Biochemist: The target is the BetI-type transcriptional repressor C-terminal domain-containing protein from Pseudomonadota: MLELLRRHMDAEAMQLTTLMGDNAQLPEQMLARLEAWASTLNHDADWCMLSIELQLHARRSPSFATEYQKVWDRHQSEIGGVIDLLFEKLGRSTPAEPHELAAAFMALSHGLALQKTADRQELTGRLIMVFLRGLIASST

The starting binder is a nanobody, numbered sequentially rather than by an antibody scheme: QVQLQESGGGLVQAGGSLRLSCAVSGISVKSLTTYWYRQAPGKQRELVAIIFKNGFPLYADSAKGRFTISRDNTKNTVYLQMDNLKPEDTAVYYCNAARKKDDYWGQGTQVTVSS

Computed backbone of the complex, before any changes:
């Protein structure tokens, strides 16, 4: 299960990077592709729930906790790279360290997945984009 | 003025190895996210590997386990080590980097893998 989670996390980072496209495109086109991806793909809720279950298991098993932490830290570095790249393409500076922002967005997505009911599955991606746009608006 | 120059391409037998270099001038390579792309004849350009400013690499599925992107800040160069090459890896390989609104491309280096 942990190797499946790691593969999913790597694939997500690559998908996000690919959706941002090359630098010849306009920033608003890049954001529109990210928003479309977020609004039509709520599949990360199942993967976030798996990640949470494995995290709870890690609390009971120190050797598993070490391996889980490697997967988490890897993904945080990937998402930090994606955030840094996104702001670079927007011509803006991140308002906090990309690594810290990655941790914040990962916490947000996991928290929203945990609190989501079956009737409200679509909200995670939309809310993540609301926070991202707010972060962009506060950047210089 | 920022410039990217690829080198290290050539003809190699299947199963062989090549190391591509992307020499960067005019800016520190550690301030760039750097990409390797490739384009085979009649196909769309595809992403092969990325190294982010934080030094963390990502790979396309076609490259995983066989290719390694790396950066040497002292030589201001990004590398693509390609191992266990296959005929389908035959393409022109491009180094690309982004900084804000600027988009820098090398001229490309040909890699040909014979069966």
């Amino acid at each position: 299960m942990l190797e499946l989670l790691r593969r999913h996390m790597d694939a997500e980072a690559m998908q996000l990077t690919t959706l941002m496209g090359d630098n010849a495109q306009l920033p608003e086109q890049m954001l529109a592709r990210l928003e479309a991806w977020a609004s039509t793909l709520n599949h990360d809720a199942d993967w976030c729930m798996l990640s949470i279950e494995l995290q709870l298991h890690a609390r009971r098993s120190p050797s598993f906790a070490t391996e889980y932490q490697k997967v988490w830290d890897r993904h945080q570095s990937e998402i930090g790279g994606v955030i840094d790249l996104l702001f670079e393409k927007l011509g803006r500076s991140t308002p906090a360290e990309p690594h810290e922002l990655a941790a914040a967005f990962m916490a947000l997505s996991h928290g929203l997945a945990l609190q989501k009911t079956a009737d409200r599955q679509e909200l995670t991606g939309r809310l993540i984009m609301v926070f991202l746009r707010g972060l962009i608006a506060s950047s210089t | 003025q920022v410039q990217l120059q690829e080198s290290g391409g050539g003809l190699v037998q299947a199963g062989g190895s090549l190391r591509l270099s992307c020499a960067v001038s005019g800016i520190s390579v550690k301030s760039l996210t750097t990409y390797w792309y490739r384009q085979a004849p009649g196909k769309q350009r595809e992403l092969v590997a990325i190294i982010f400013k934080n030094g963390f690499p990502l790979y396309a599925d076609s490259a995983k386990g066989r290719f390694t992107i790396s950066r040497d800040n002292t030589k201001n160069t990004v590398y693509l080590q390609m191992d266990n090459l296959k005929p389908e890896d035959t393409a022109v390989y491009y180094c690309n980097a982004a900084r804000k609104k600027d988009d820098y491309w090398g001229q490309g280096t040909q890699v040909t893998v014979s069966s």

How does it sit?

Structural biologist: Every structure and binding outcome here is computed, not measured. The nanobody lies across a mostly helical surface. Its CDR2 residues Ile50, Phe52, Phe56 and Leu58 cover a patch including target Met14, Thr17, Glu78 and Val82, while its Lys53 forms salt bridges with target Asp84 and Glu88. CDR3 reaches target Asn23 and Glu88.

Biochemist: Does I50V impair binding?

Structural biologist: No, it improves predicted binding and becomes the reference, the design we build on and compare against. Valine, one carbon smaller, still rests against target Thr17. It may fit more comfortably, though the unchanged contact doesn't show why.

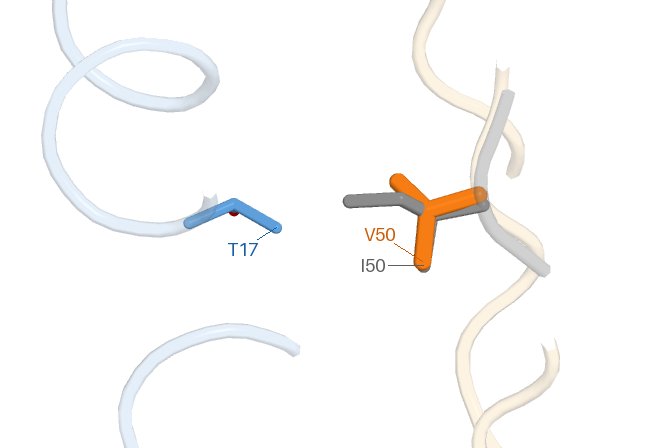
I50V beside target Thr17, with the old side chain gray, the new one orange and target residues blue. Dashes in these pictures mark polar contacts in a single prediction; a bond that most other predictions lack is treated as absent in the text.

Biochemist: What would you expect V50T/D103N to do to binding strength?

Structural biologist: Probably weaken it. Binder residue 50 still meets target Thr17, and CDR3 residue 103 still hydrogen-bonds to target Asn23. Threonine may put a hydroxyl where a nonpolar group fits better, but this step doesn't separate the replacements.

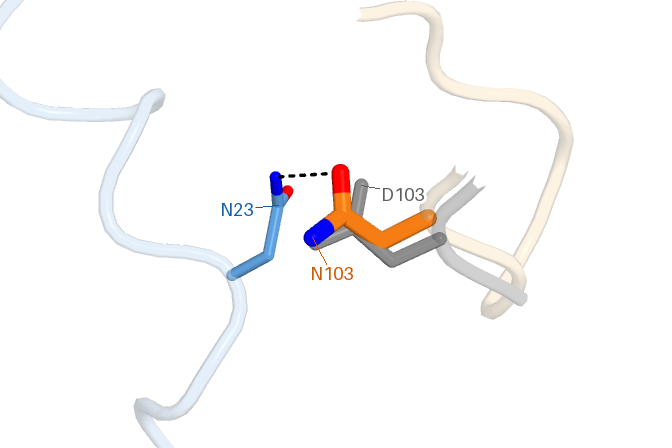
D103N beside target Asn23.

Biochemist: How does L58E stack up against the reference?

Structural biologist: Far behind it in predicted binding. The CDR2 leucine nestles against target Ala13, Met14 and Glu78; with glutamate, no reliable binding arrangement emerges. Losing hydrophobic packing while bringing an acid near Glu78 is a plausible cause.

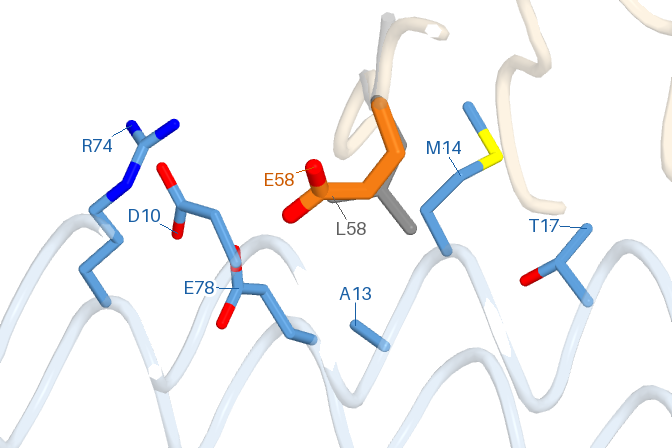
L58E among target Ala13, Met14 and Glu78.

Biochemist: What consequence does K53M/L58F have?

Structural biologist: Predicted binding becomes much weaker, and the nanobody cannot be placed confidently. Methionine cannot keep lysine's salt bridges to target Asp84 and Glu88, and phenylalanine may crowd the leucine's site by target Met14. Either replacement could be responsible.

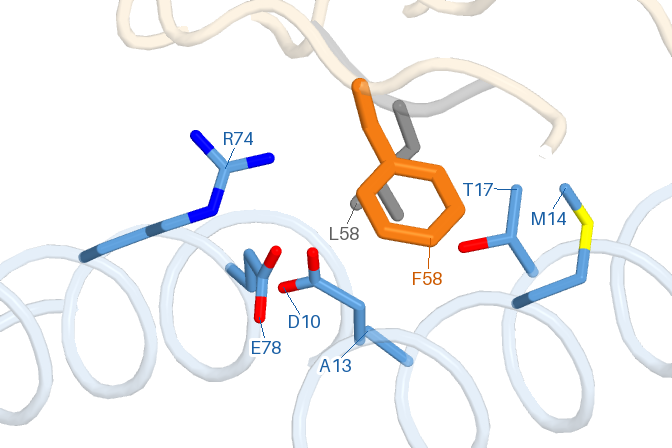
L58F among target Ala13, Met14 and Glu78.

Biochemist: Is N54T/F56D worse at binding than the reference?

Structural biologist: Yes, it is predicted to be far worse. In CDR2, residue 54 loses its hydrogen bond to the target's Ser77 backbone. Residue 56 trades packing against target Arg74, Ser77 and Glu78 for a hydrogen bond to Ser77. The lost contacts and a negative charge near Glu78 may both matter.

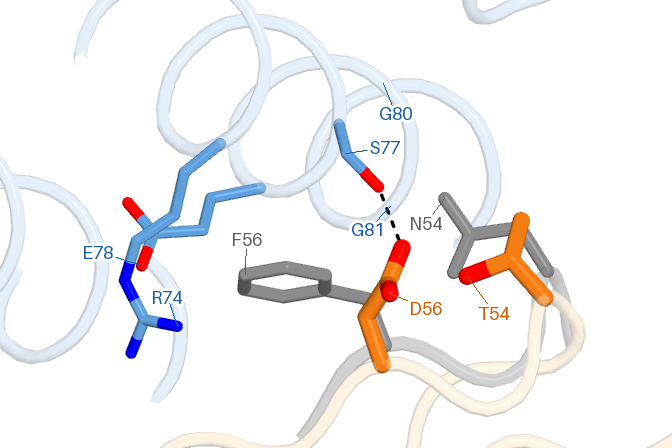
N54T/F56D beside target Arg74, Ser77 and Glu78.

Biochemist: Would you expect A98R to destabilise the complex?

Structural biologist: Yes, it is likely destabilised. The CDR3 alanine only grazes target Asn23, Glu88 and Lys89. Arginine reaches target Gly21 and hydrogen-bonds to its backbone, and binder Lys64 gains a salt bridge with target Asp10. However, binder Thr33 and Tyr35 lose their packing against target Leu85, which may outweigh the gains.

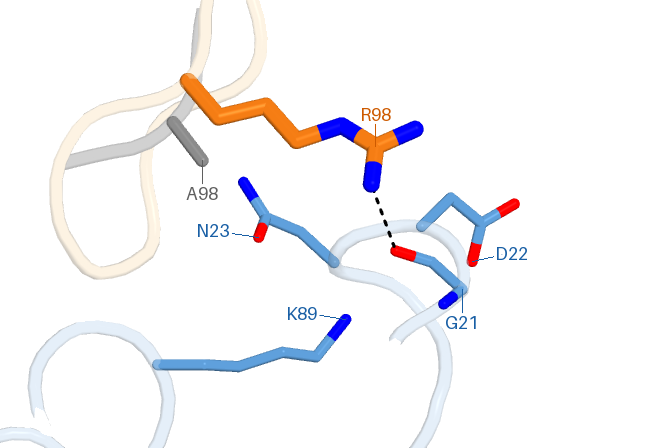
A98R near target Gly21, Asn23 and Lys89.

Biochemist: Does Y59K impair binding?

Structural biologist: Yes, modelled binding is impaired. Both side chains at this CDR2 position merely brush target Met14, so the contacts leave the loss unexplained.

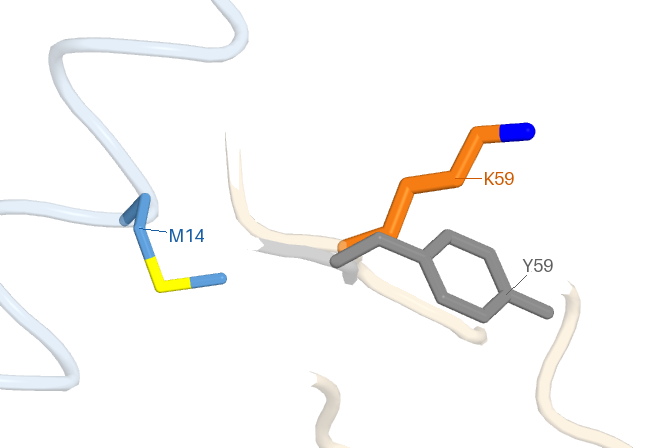
Y59K near target Met14.

Biochemist: What should F56T do to binding strength, if anything?

Structural biologist: Probably strengthen it, so it joins the reference. Threonine gives up the ring's contact with target Arg74 but keeps Ser77 and Glu78. Binder Phe52 gains target Leu85, while binder Val50 leaves target Thr17. A small, neutral side chain may let CDR2 settle more favorably.

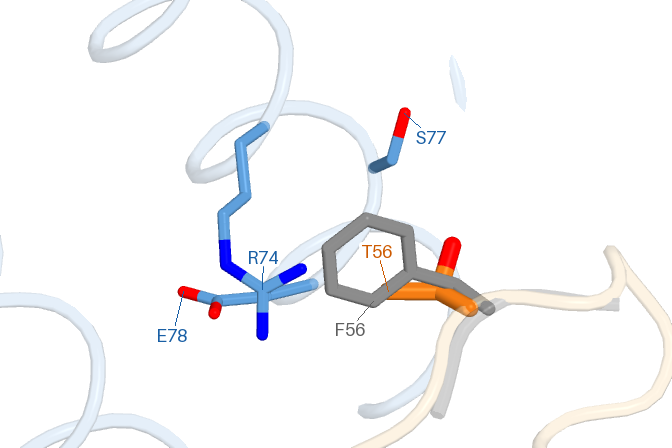
F56T beside target Arg74, Ser77 and Glu78.

Biochemist: How does F52W compare with that reference?

Structural biologist: Far behind it, by prediction. Tryptophan still lies against target Gly81 and Val82 but loses Leu85, and binder Thr56 and Leu58 both lose their packing against target Glu78. The larger ring may lever its CDR2 neighbours out of position.

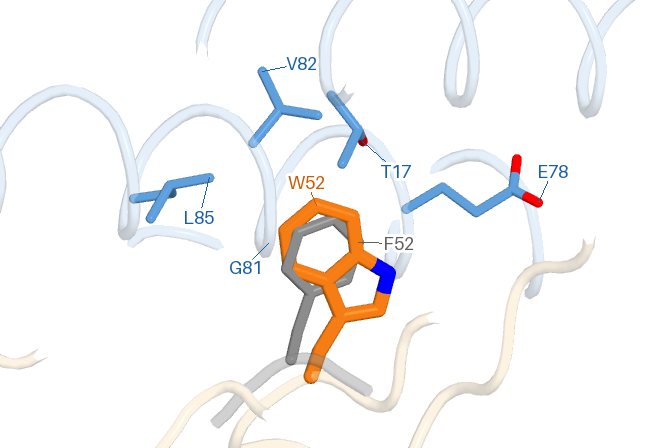
F52W beside target Gly81, Val82 and Leu85.

Biochemist: What does T56D mean for binding?

Structural biologist: Computed binding becomes much weaker. Threonine sits against target Ser77 and Glu78, whereas the aspartate variant finds no dependable placement. The side chains are similar in size, so repulsion from Glu78 is a likelier cause than crowding, consistent with N54T/F56D.

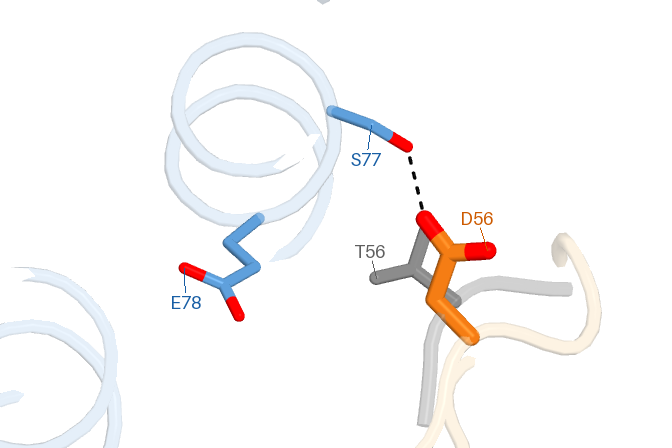
T56D beside target Ser77 and Glu78.

Biochemist: Is L58W a worse binder than the reference?

Structural biologist: Yes, far worse in the prediction. Leucine's fit against target Ala13, Met14 and Glu78 gives way to an uncertain pose. Tryptophan is hydrophobic but much larger; alongside the earlier replacements here, this suggests the site needs both nonpolar character and modest size.

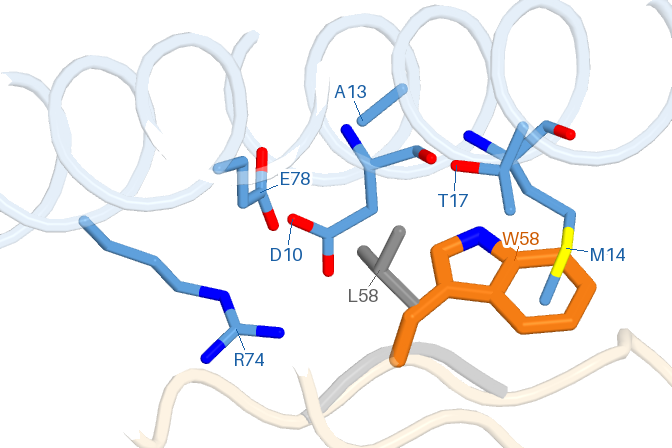
L58W laid onto the earlier design's pose, near target Ala13, Met14 and Glu78.

Biochemist: Would K100S destabilise the complex?

Structural biologist: No, stability likely stays about the same, and the reference keeps lysine. This CDR3 position loses a hydrogen bond to target Asn23 but retains one to Glu88. That bond uses the binder's backbone, which may explain why serine can stand in.

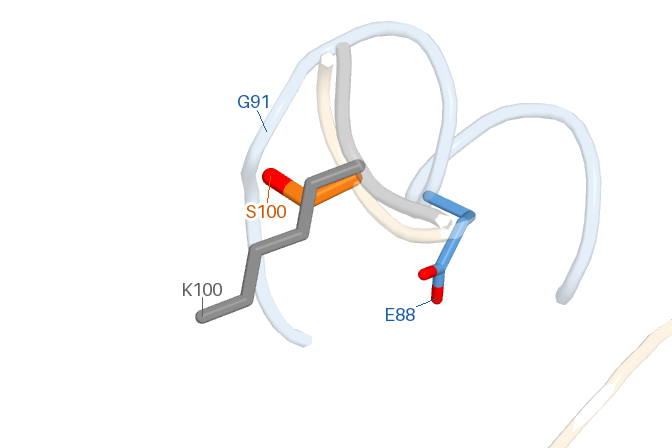
K100S near target Glu88 and Gly91.

Biochemist: Does Y35N/P57R impair binding?

Structural biologist: No, predicted binding improves, and both replacements enter the reference. In CDR1, Tyr35 skims target Thr17, Leu85 and Lys89, while asparagine makes no lasting contact. In CDR2, residue 57 keeps its backbone hydrogen bond to target Arg74. Elsewhere, binder Leu47 and Val50 gain packing against target Thr17, and binder Lys101 bonds backbone to backbone with target Glu88, though binder Phe52 loses target Leu85. The interface may be reseating, but neither replacement can be credited alone.

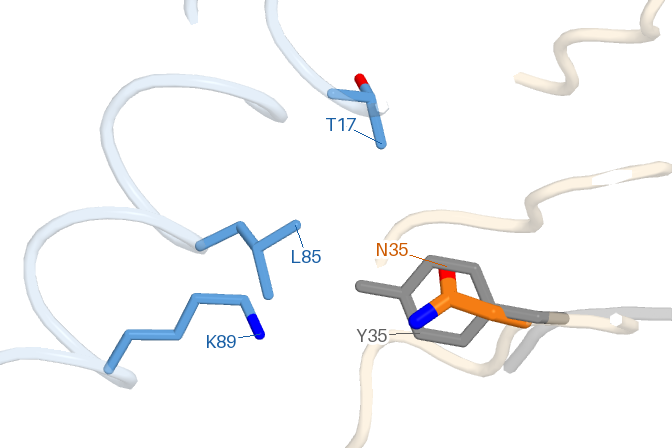
Y35N near target Thr17, Leu85 and Lys89.

Biochemist: What would you expect from D103T?

Structural biologist: Probably no real change in binding, so aspartate stays. Threonine still touches target Asn23 but loses the hydrogen bond to it. It also removes a negative charge near target Asp22, so cost and relief may cancel.

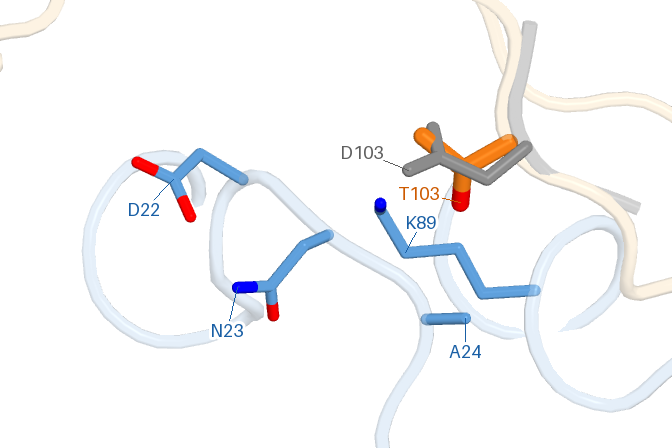
D103T beside target Asp22 and Asn23.

Biochemist: How does T56S/D103S stack up against the reference?

Structural biologist: Roughly level in predicted binding, and neither is kept. Binder Ser56 preserves the contact with target Glu78. Binder Ser103 hydrogen-bonds to the target's Asp22 backbone instead of Asn23, while binder Arg57 loses its bond to target Arg74. Small, neutral side chains seem acceptable at both positions.

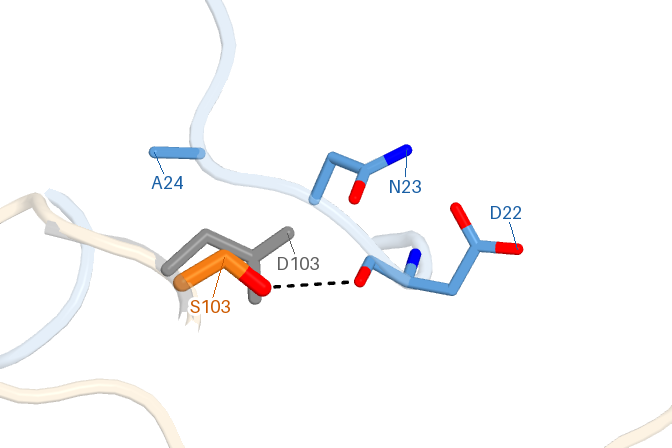
D103S beside target Asp22, Asn23 and Ala24.

Biochemist: What consequence does D102Q have?

Structural biologist: Essentially none for predicted binding, so the reference stands. The CDR3 aspartate hardly reaches target Asn23, and glutamine has no consistent partner, suggesting that this side chain contributes little.

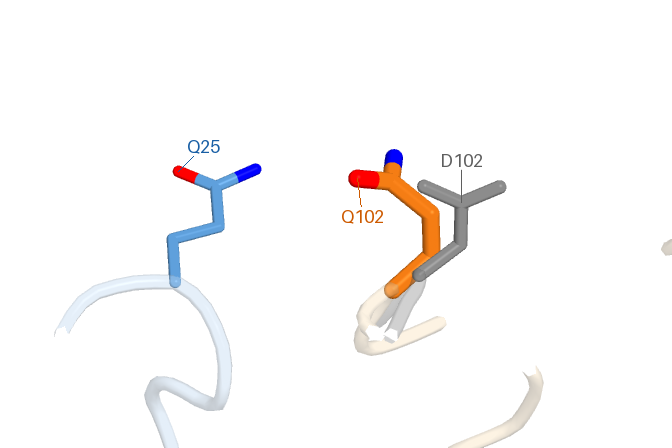
D102Q with target Gln25.

Biochemist: Which design comes out best overall?

Structural biologist: The one carrying Y35N/I50V/F56T/P57R, with a confidently modelled interface and far better predicted binding than the start: QVQLQESGGGLVQAGGSLRLSCAVSGISVKSLTTNWYRQAPGKQRELVAVIFKNGTRLYADSAKGRFTISRDNTKNTVYLQMDNLKPEDTAVYYCNAARKKDDYWGQGTQVTVSS

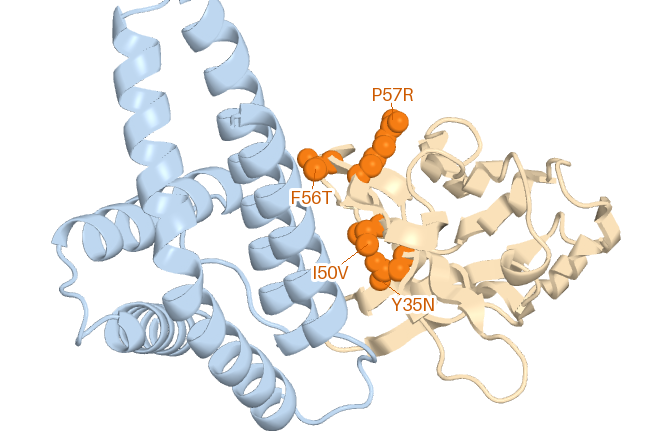
The whole final complex, with the target pale blue, the binder pale orange and side chains that differ from the start as orange spheres.

Biochemist: What does this target want from a binder?

Structural biologist: The predictions favor a closely fitted CDR2 against the helices: valine at 50 on target Thr17, phenylalanine at 52 over target Gly81 and Val82, leucine at 58 by target Ala13 and Met14, and a small, neutral residue at 56 beside target Glu78.

Around that core, the favored design keeps binder Lys53 paired with target Asp84 and Glu88, and binder Asn54 bonded to target Ser77, though no step tests either alone. Binder Thr33 and Leu47 add packing. CDR3 holds target Glu88 through its backbone and tolerates some variation at 100, 102 and 103.

The predictions argue against acids at binder positions 56 and 58, tryptophan at 52 or 58, arginine at 98 and lysine at 59. Above all, they favor keeping extra bulk and negative charge away from the patch around target Glu78.